Redesigning a nanobody against ORF12L of Cyprinid herpesvirus 3

The target, ORF12L: MKLLVILGLGLCYLAVQAKPTRHSSCGETEYYETELQKCCQKCQPGTKFKSVCTKDSPTVCEACVAGSTYSATHNYYENCFSCDKCSGGRKVVKEQCTPTKNTVCGCQGDYEMKTVGGTNMCRKPKRS

The starting nanobody, numbered sequentially along its chain: EVQLVESGGGLVQAGGSLRLSCVASGIPVSSHYMAWYRQPPGNERDWVATIVTDYTSYADSVKGRFTVSRDNAKNTLYLQMNSLEPEDTATYYCWDSNSKIWGQGTLVTVSS

This is the structural model for those sequences.
């Protein structure tokens, strides 16, 4: 009945308006630390996780190695990812790896990048 | 031996601007994970902004108003604060994650 739907929506609105607790409002770039009962910042892009926040310290993070490793997201990963080297037939580096962004590989000449079985390969376009 | 020394705090009217400096010694700001935090009176220390290599990130409350940057030749981290509001009143701290060192803090007071 329309009255029951209206009452249901009204009750849902009241429930949605209930104040969240501070820890339930952790942002997308934060995590909840249970010992402290507070939100702490994740490691920023370009870094890896070393240790959780404490009473006296924010989250401890360490920079990735420029030109060698990267991390593209807010995270608490213990390791940065290795930069692609664009090795293999006709691959070239289009954009160099930075601590926040993996290498972008392209193809020599008129070759095009294709994913075959989970592997990126340079192939000639089939139309000619 | 690692030292971080903040400066540039003071009293400013709402809507005004202020630039904070954090001069580092014993570490290279160019390769370290560094951040600005602030502690409003009677509150816990809150994250403001982070800089590492080419990446910067900001708390939602300061996005569009604050800019973190660095001058590698002077080994100095900056926080440019524009459109200041009374709720920006706090002691501002520089943090180096690599060495786990805080600066001494610099007080910013924004009057209405």
């Amino acid at each position: 009945m329309k009255l029951l739907v209206i009452l249901g929506l009204g009750l849902c609105y009241l429930a949605v308006q209930a104040k969240p607790t501070r820890h339930s409002s952790c942002g997308e770039t934060e995590y909840y630390e249970t010992e402290l009962q507070k939100c702490c910042q994740k490691c920023q892009p370009g870094t890896k996780f070393k240790s959780v926040c404490t009473k006296d310290s924010p989250t401890v993070c360490e920079a990735c190695v420029a030109g060698s490793t990267y991390s593209a997201t807010h995270n608490y990963y213990e390791n940065c990812f290795s930069c692609d080297k664009c090795s293999g037939g006709r691959k070239v580096v289009k954009e160099q790896c930075t601590p926040t962004k993996n290498t972008v590989c392209g193809c020599q000449g008129d070759y095009e990048m294709k994913t075959v079985g989970g592997t990126n390969m340079c192939r000639k376009p089939k139309r000619s | 031996e690692v030292q971080l020394v903040e400066s540039g705090g003071g009293l400013v009217q709402a809507g005004g601007s202020l630039r904070l400096s954090c001069v580092a010694s014993g570490i290279p700001v160019s390769s370290h994970y560094m951040a600005w935090y602030r502690q409003p009176p009677g509150n816990e220390r809150d994250w403001v902004a982070t800089i590492v290599t080419d990446y910067t990130s900001y708390a939602d409350s300061v996005k569009g108003r604050f800019t973190v940057s660095r001058d590698n030749a002077k080994n100095t981290l900056y926080l440019q604060m524009n459109s200041l509001e009374p709720e920006d009143t706090a002691t501002y701290y520089c943090w180096d994650s690599n060495s786990k060192i805080w600066g001494q803090g610099t007080l910013v007071t924004v009057s209405s």

All structures and outcomes here are computed, and none comes from an experiment.

Round 1: what do p.Tyr55Glu and p.Ser57Val do in the nanobody's CDR2 loop? Result: they are expected to hurt. In the starting design, Tyr55 lies against the target's Gln44, Pro45, His74 and Thr100, while Ser57 hydrogen-bonds to that Gln44. The variant has no reliable placement. Glutamate may be a poor substitute for a broad aromatic ring, and valine has no hydroxyl, but their effects cannot be separated.

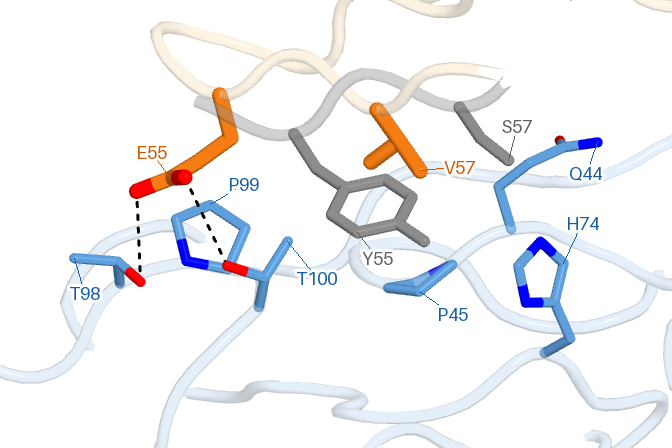
Replacements p.Tyr55Glu and p.Ser57Val by target Gln44, Pro45 and His74, with old side chains gray, new ones orange and target residues blue. Only one of the repeated predictions is pictured each time, with dashes for its possible hydrogen bonds; a bond that most other predictions lack is treated as absent in the text.

Round 2: how about p.Asp54Asn in CDR2 with p.Trp95Tyr in CDR3? Result: this pair is expected to hurt. Asp54 only grazes the target's Thr98, whereas Trp95 joins framework residues Tyr37 and Trp102 against the target's Pro58. Aromatic faces suit proline rings, and tyrosine may offer too little surface, though the variant's position is too uncertain to tell.

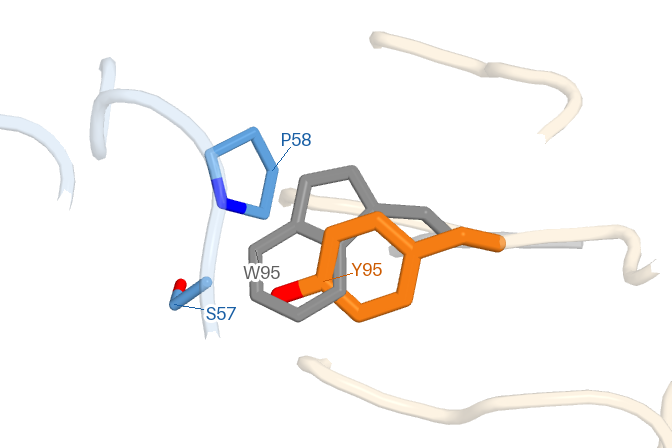
Replacement p.Trp95Tyr beside target Ser57 and Pro58.

Round 3: what comes of p.Thr53Arg in CDR2 and p.Ser97Asn in CDR3? Result: the combination is expected to hurt, so the starting design remains the parent, the best so far. Thr53 rests on the target's Pro99, and Ser97 hydrogen-bonds to the backbone of its Cys61. No convincing complex emerges. Asparagine can still form hydrogen bonds, so the long, charged arginine is a plausible suspect.

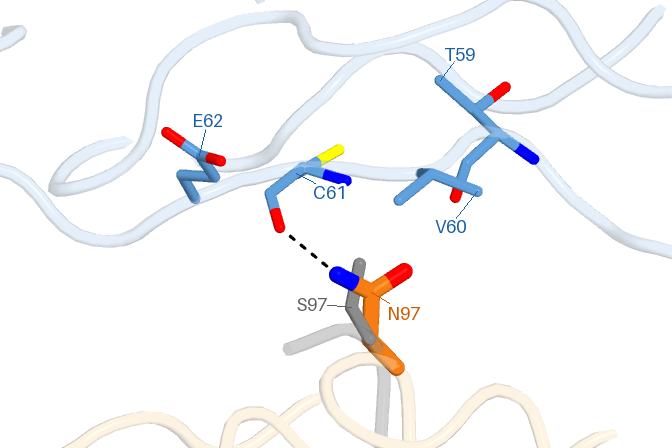
Replacement p.Ser97Asn near target Val60, Cys61 and Glu62.

Round 4: what if p.Tyr55Arg accompanies the CDR3 replacements p.Trp95Met and p.Lys100Phe? Result: they are expected to hurt. Tyr55 and Trp95 each meet a target proline, and Lys100 leans on the target's Val60. Exchanging both aromatics for flexible chains may explain why the docking becomes uncertain, although the phenylalanine could contribute.

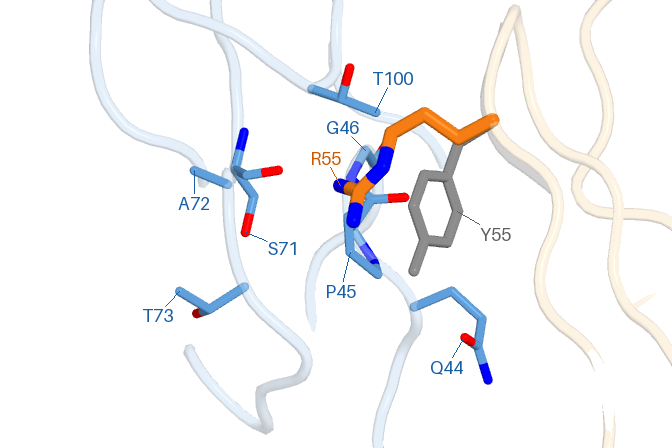
Replacement p.Tyr55Arg, overlaid on the parent's pose, near target Gln44, Pro45 and Gly46.

Round 5: how do p.Ser57Val, p.Ser97Asn and p.Lys100Thr fare together? Result: they are expected to help, and this becomes the parent. Asn97 preserves the bond to the target's Cys61 backbone, and the nanobody's Thr100 keeps the contact with target Val60. Val57 trades the hydrogen bond for a light touch on target Gln44 and Pro45. Packing is also lost between Tyr33, Val52 and Thr53 and the target's Gln44, Thr47 and Pro99, respectively, so the contacts do not explain the gain. Still, Val57 and Asn97 are evidently tolerable, which shifts suspicion in rounds 1 and 3 toward Glu55 and Arg53.

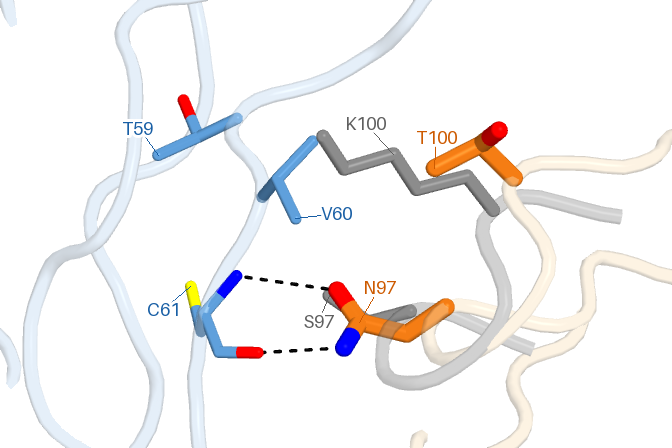
Replacements p.Ser97Asn and p.Lys100Thr beside target Thr59, Val60 and Cys61.

Round 6: what happens with p.Tyr33Asn in CDR1 plus p.Thr50Tyr and p.Asp54Tyr in CDR2? Result: they are expected to hurt badly. The parent's Tyr33 covers the target's Thr47 and Cys61, Thr50 meets its Gln44, and Asp54 has no lasting partner. The variant cannot be placed with confidence. Asparagine offers less nonpolar surface at 33, and a ring at 50 may crowd the interface.

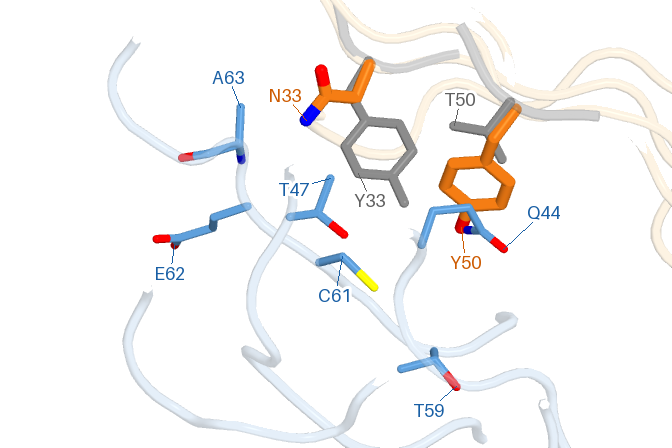
Replacements p.Tyr33Asn and p.Thr50Tyr near target Gln44, Thr47 and Cys61.

Round 7: what about the aromatic replacements p.Asp54Trp and p.Thr100Phe? Result: these are expected to hurt considerably. Asp54 has no stable contact to lose, while the nanobody's Thr100 sits against target Val60. Either ring could be too bulky, but no dependable arrangement is available to show a clash.

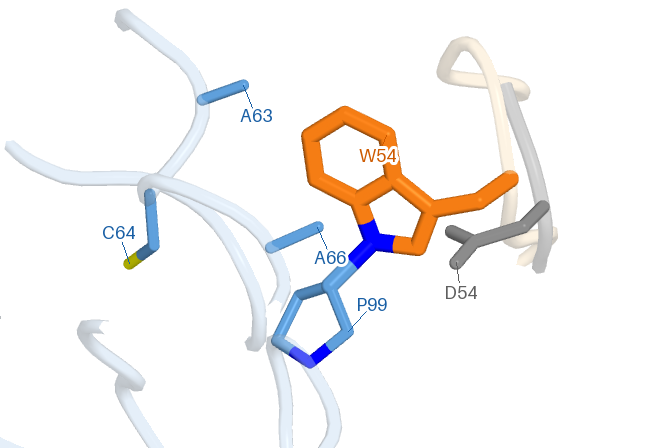
Replacement p.Asp54Trp near target Ala63, Ala66 and Pro99.

Round 8: where do p.Asp54Val and p.Tyr55Arg lead? Result: they are expected to hurt a great deal. In this parent, Tyr55 hydrogen-bonds to the target backbone at Pro45 and Gly46 and lies against the target's Gly46, Pro99 and Thr100. Arginine can donate hydrogen bonds but may not reproduce the ring's fit, and removing Asp54 could alter the loop. The binding geometry is left unresolved.

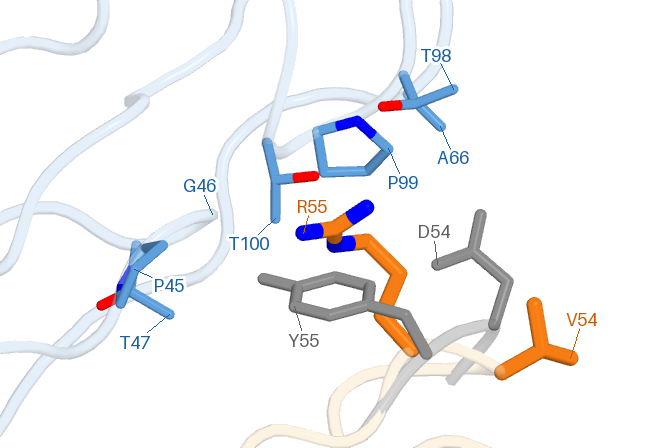
Replacements p.Tyr55Arg and p.Asp54Val, overlaid on the parent's pose, near target Pro45, Gly46 and Pro99.

Round 9: what is the effect of p.Tyr33Met, p.Thr50Glu and p.Asn97Asp? Result: the set is expected to hurt severely. These positions meet the target at Thr47 and Cys61, at Gln44, and at the Cys61 backbone, respectively. Aspartate lacks asparagine's side-chain hydrogen-bond donor, and two new negative charges may be unwelcome at the interface. With no trustworthy complex, both ideas remain inferences.

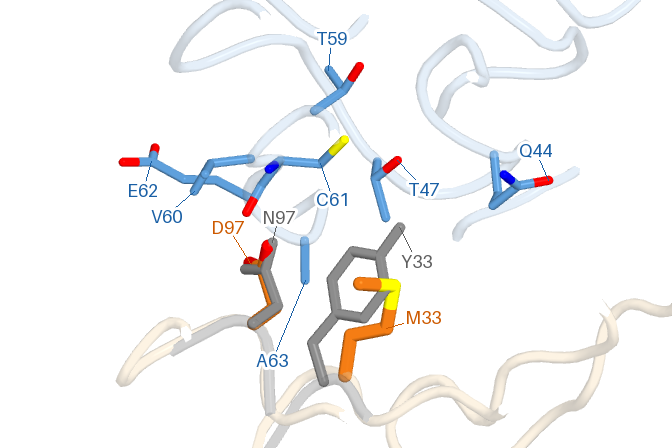
Replacements p.Tyr33Met and p.Asn97Asp, overlaid on the parent's pose, near target Thr47, Val60 and Cys61.

Round 10: how does the nanobody take p.Val52Arg in CDR2 with p.Thr100Asn? Result: they are expected to hurt markedly. Val52 just brushes the target's Thr47 and Ala63, a spot that may have little room for arginine. Asparagine at 100 lacks the methyl group threonine can offer target Val60. The variant finds no clear docking position.

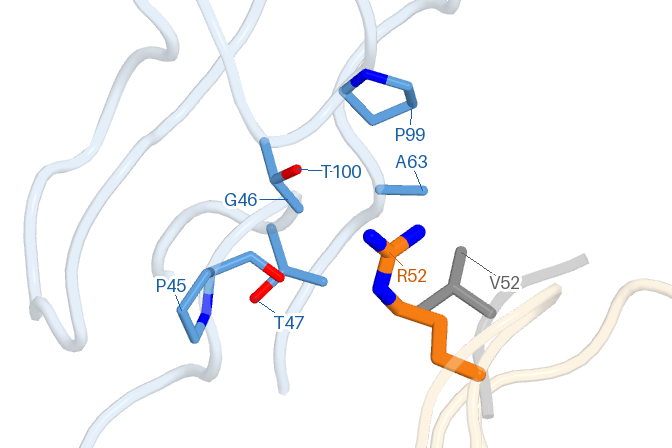
Replacement p.Val52Arg near target Thr47, Ala63 and Pro99.

Round 11: what follows from p.Asp54Thr, p.Tyr55Leu and p.Asn97Ala? Result: the trio is expected to hurt badly, with no credible placement. Neither leucine nor alanine can make the side-chain hydrogen bonds that Tyr55 and Asn97 appear to offer the target backbone at Pro45, Gly46 and Cys61. That could account for the loss, though the replacement at 54 may share the blame.

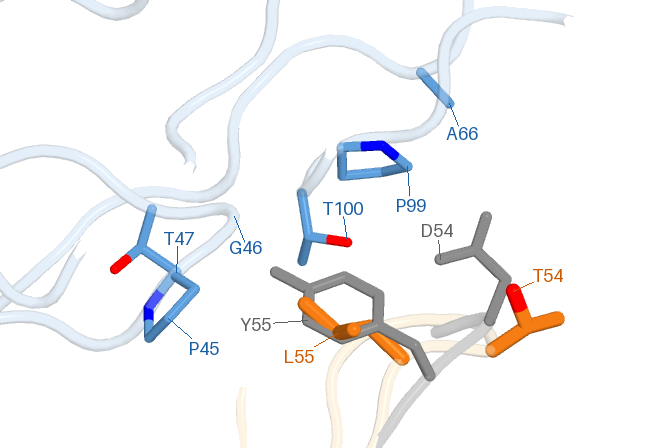
Replacements p.Tyr55Leu and p.Asp54Thr, overlaid on the parent's pose, near target Pro45, Gly46 and Pro99.

Round 12: what do p.Tyr33Ile, p.Asp54Ser and p.Asn97Asp bring? Result: together they are expected to hurt greatly. Tyr33 and Asn97 both reach the target's Cys61 in the parent, and the variant's contacts cannot be read reliably. As in round 9, aspartate may be a poor partner for that backbone, but it is again not tested alone.

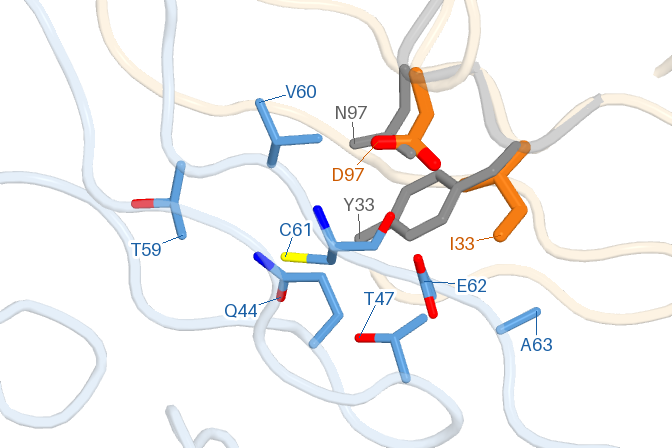
Replacements p.Tyr33Ile and p.Asn97Asp, overlaid on the parent's pose, near target Thr47, Cys61 and Glu62.

Round 13: what changes with p.Tyr33Leu and p.Thr50Ser? Result: the pair is expected to help and is carried forward. Leu33 retains the target's Thr47 and Cys61 and adds its Glu62, while Ser50 only skims target Gln44. Framework Trp47 gains contact with target His74, and Asn97 now also presses against target Cys61. The smaller side chains may let the surfaces settle together more closely.

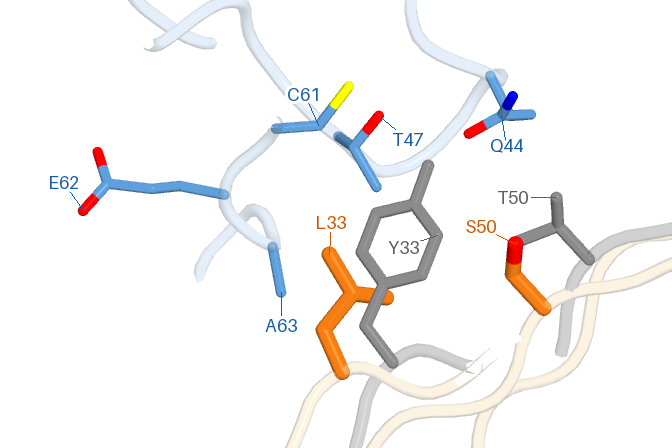
Replacements p.Tyr33Leu and p.Thr50Ser beside target Gln44, Thr47, Cys61 and Glu62.

Round 14: how do p.Tyr55Ile and p.Asn97Ile perform? Result: they are expected to hurt substantially. Tyr55 now rests on the target's Pro99, and Asn97 both touches and hydrogen-bonds to its Cys61. Isoleucine supplies neither a flat ring nor a polar group, which may be why no well-defined complex appears.

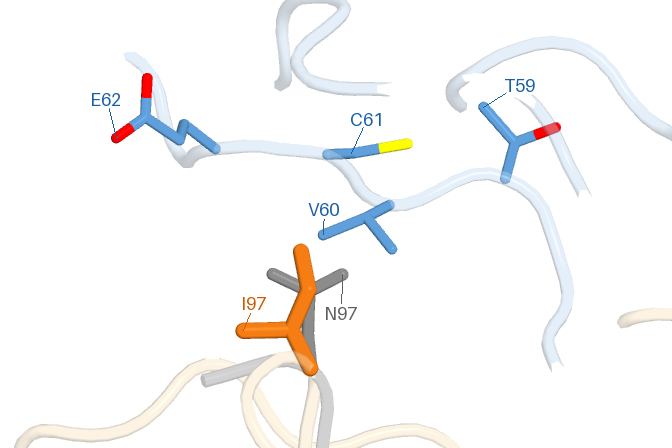
Replacement p.Asn97Ile, overlaid on the parent's pose, near target Val60, Cys61 and Glu62.

Round 15: what if p.Asn97Ile is paired with p.Val57Phe? Result: this is expected to hurt badly too, and the placement is again doubtful. Val57 sits on the target's Pro45, where phenylalanine might be too large. Since Tyr55 is intact this time, the shared Ile97, unable to bond to the target's Cys61 backbone through its side chain, looks more suspect.

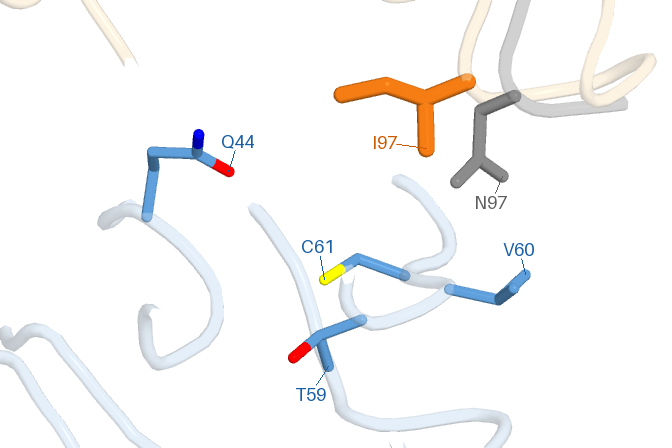
Replacement p.Asn97Ile near target Thr59, Val60 and Cys61.

Round 16: what becomes of the design with p.Leu33Ala and p.Asn97Arg? Result: these are expected to hurt severely. Alanine is probably too short to span the target's Thr47, Cys61 and Glu62 as Leu33 does, and arginine may be too long for Asn97's backbone bond. The modelled complex is too uncertain to distinguish the two.

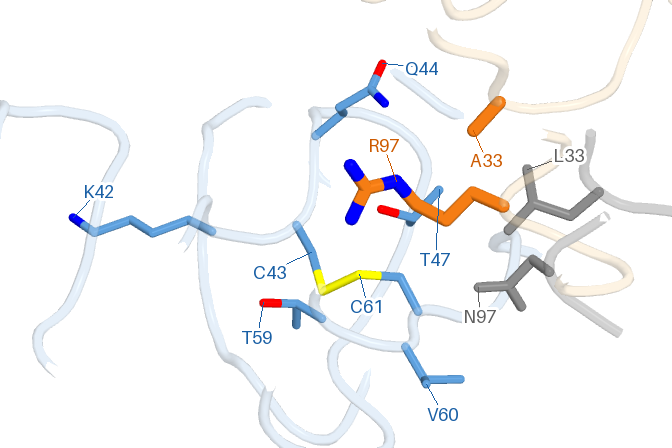
Replacements p.Asn97Arg and p.Leu33Ala near target Thr47, Val60 and Cys61.

Round 17: what do p.Leu33Ile and p.Ser50Thr do? Result: they are expected to help, giving a new parent. Position 33 shifts from the target's Thr47, Cys61 and Glu62 to its Glu62 and Ala63, and Thr50 restores firm contact with target Gln44. Val52 moves from target Ala63 to Thr47, Val57 gains target Gln44, and Tyr55 exchanges packing on target Pro99 for a bond to the Pro45 backbone. Asn97 stops pressing on target Cys61 but keeps its hydrogen bond.

This design differs from the round 5 parent only by p.Tyr33Ile, so that replacement accounts for the net predicted gain since then. It also points to Ser54, Asp97 or both as the trouble in round 12.

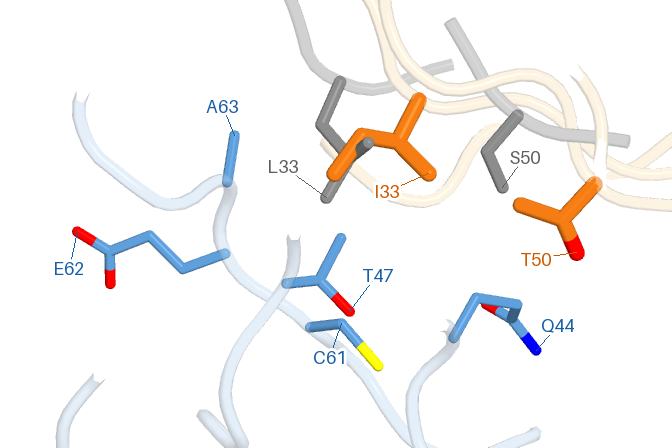
Replacements p.Leu33Ile and p.Ser50Thr beside target Gln44, Glu62 and Ala63.

Round 18: how about p.Thr50Tyr, p.Val52Asn and p.Asn97Met? Result: they are expected to hurt considerably. In the parent, Thr50 meets the target's Gln44, Val52 its Thr47, and Asn97 its Val60 and Cys61 backbone. Added bulk, added polarity and a missing hydrogen-bond donor could each be why the variant has no secure placement.

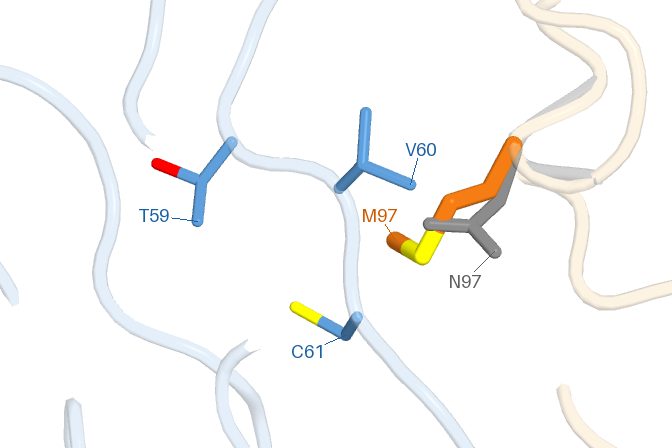
Replacement p.Asn97Met, overlaid on the parent's pose, near target Thr59, Val60 and Cys61.

The best design overall is that of round 17, carrying p.Tyr33Ile, p.Ser57Val, p.Ser97Asn and p.Lys100Thr. It is predicted to be far better than the start, with moderate confidence in its interface.

Its sequence: EVQLVESGGGLVQAGGSLRLSCVASGIPVSSHIMAWYRQPPGNERDWVATIVTDYTVYADSVKGRFTVSRDNAKNTLYLQMNSLEPEDTATYYCWDNNSTIWGQGTLVTVSS

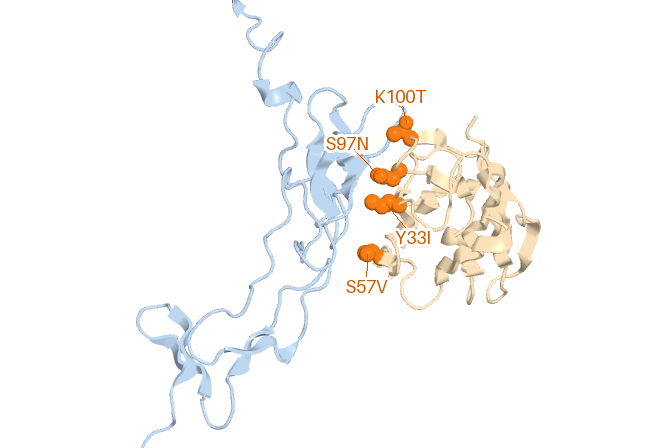
The whole final complex, with the target pale blue, the nanobody pale orange and side chains that differ from the start as orange spheres.

The predictions favor aromatic side chains against this target's prolines. Nanobody Tyr37, Trp95 and Trp102 gather on target Pro58, with Trp102 also bonding to the target's Asp56 backbone. Tyr55 lies on the target's Pro45 and Thr100 and bonds to the Pro45 backbone. Trp47 covers target Gln41 and Gln44.

Elsewhere they favor compact residues: isoleucine at 33 against target Glu62 and Ala63, threonine at 50 against Gln44, valine at 52 against Thr47, and valine at 57 against Gln44 and Pro45. Position 97 appears to need a small, neutral hydrogen-bonding side chain, asparagine or serine, for the target's Cys61 backbone.

They disfavor replacing Tyr55 or Trp95, putting charged or nonpolar residues at 97, and introducing large side chains at 50, 52, 53, 57 or 100. Every variant that replaces Asp54 also fares worse, which its scant contacts do not explain. Because these replacements all come in combinations, each warning is tentative.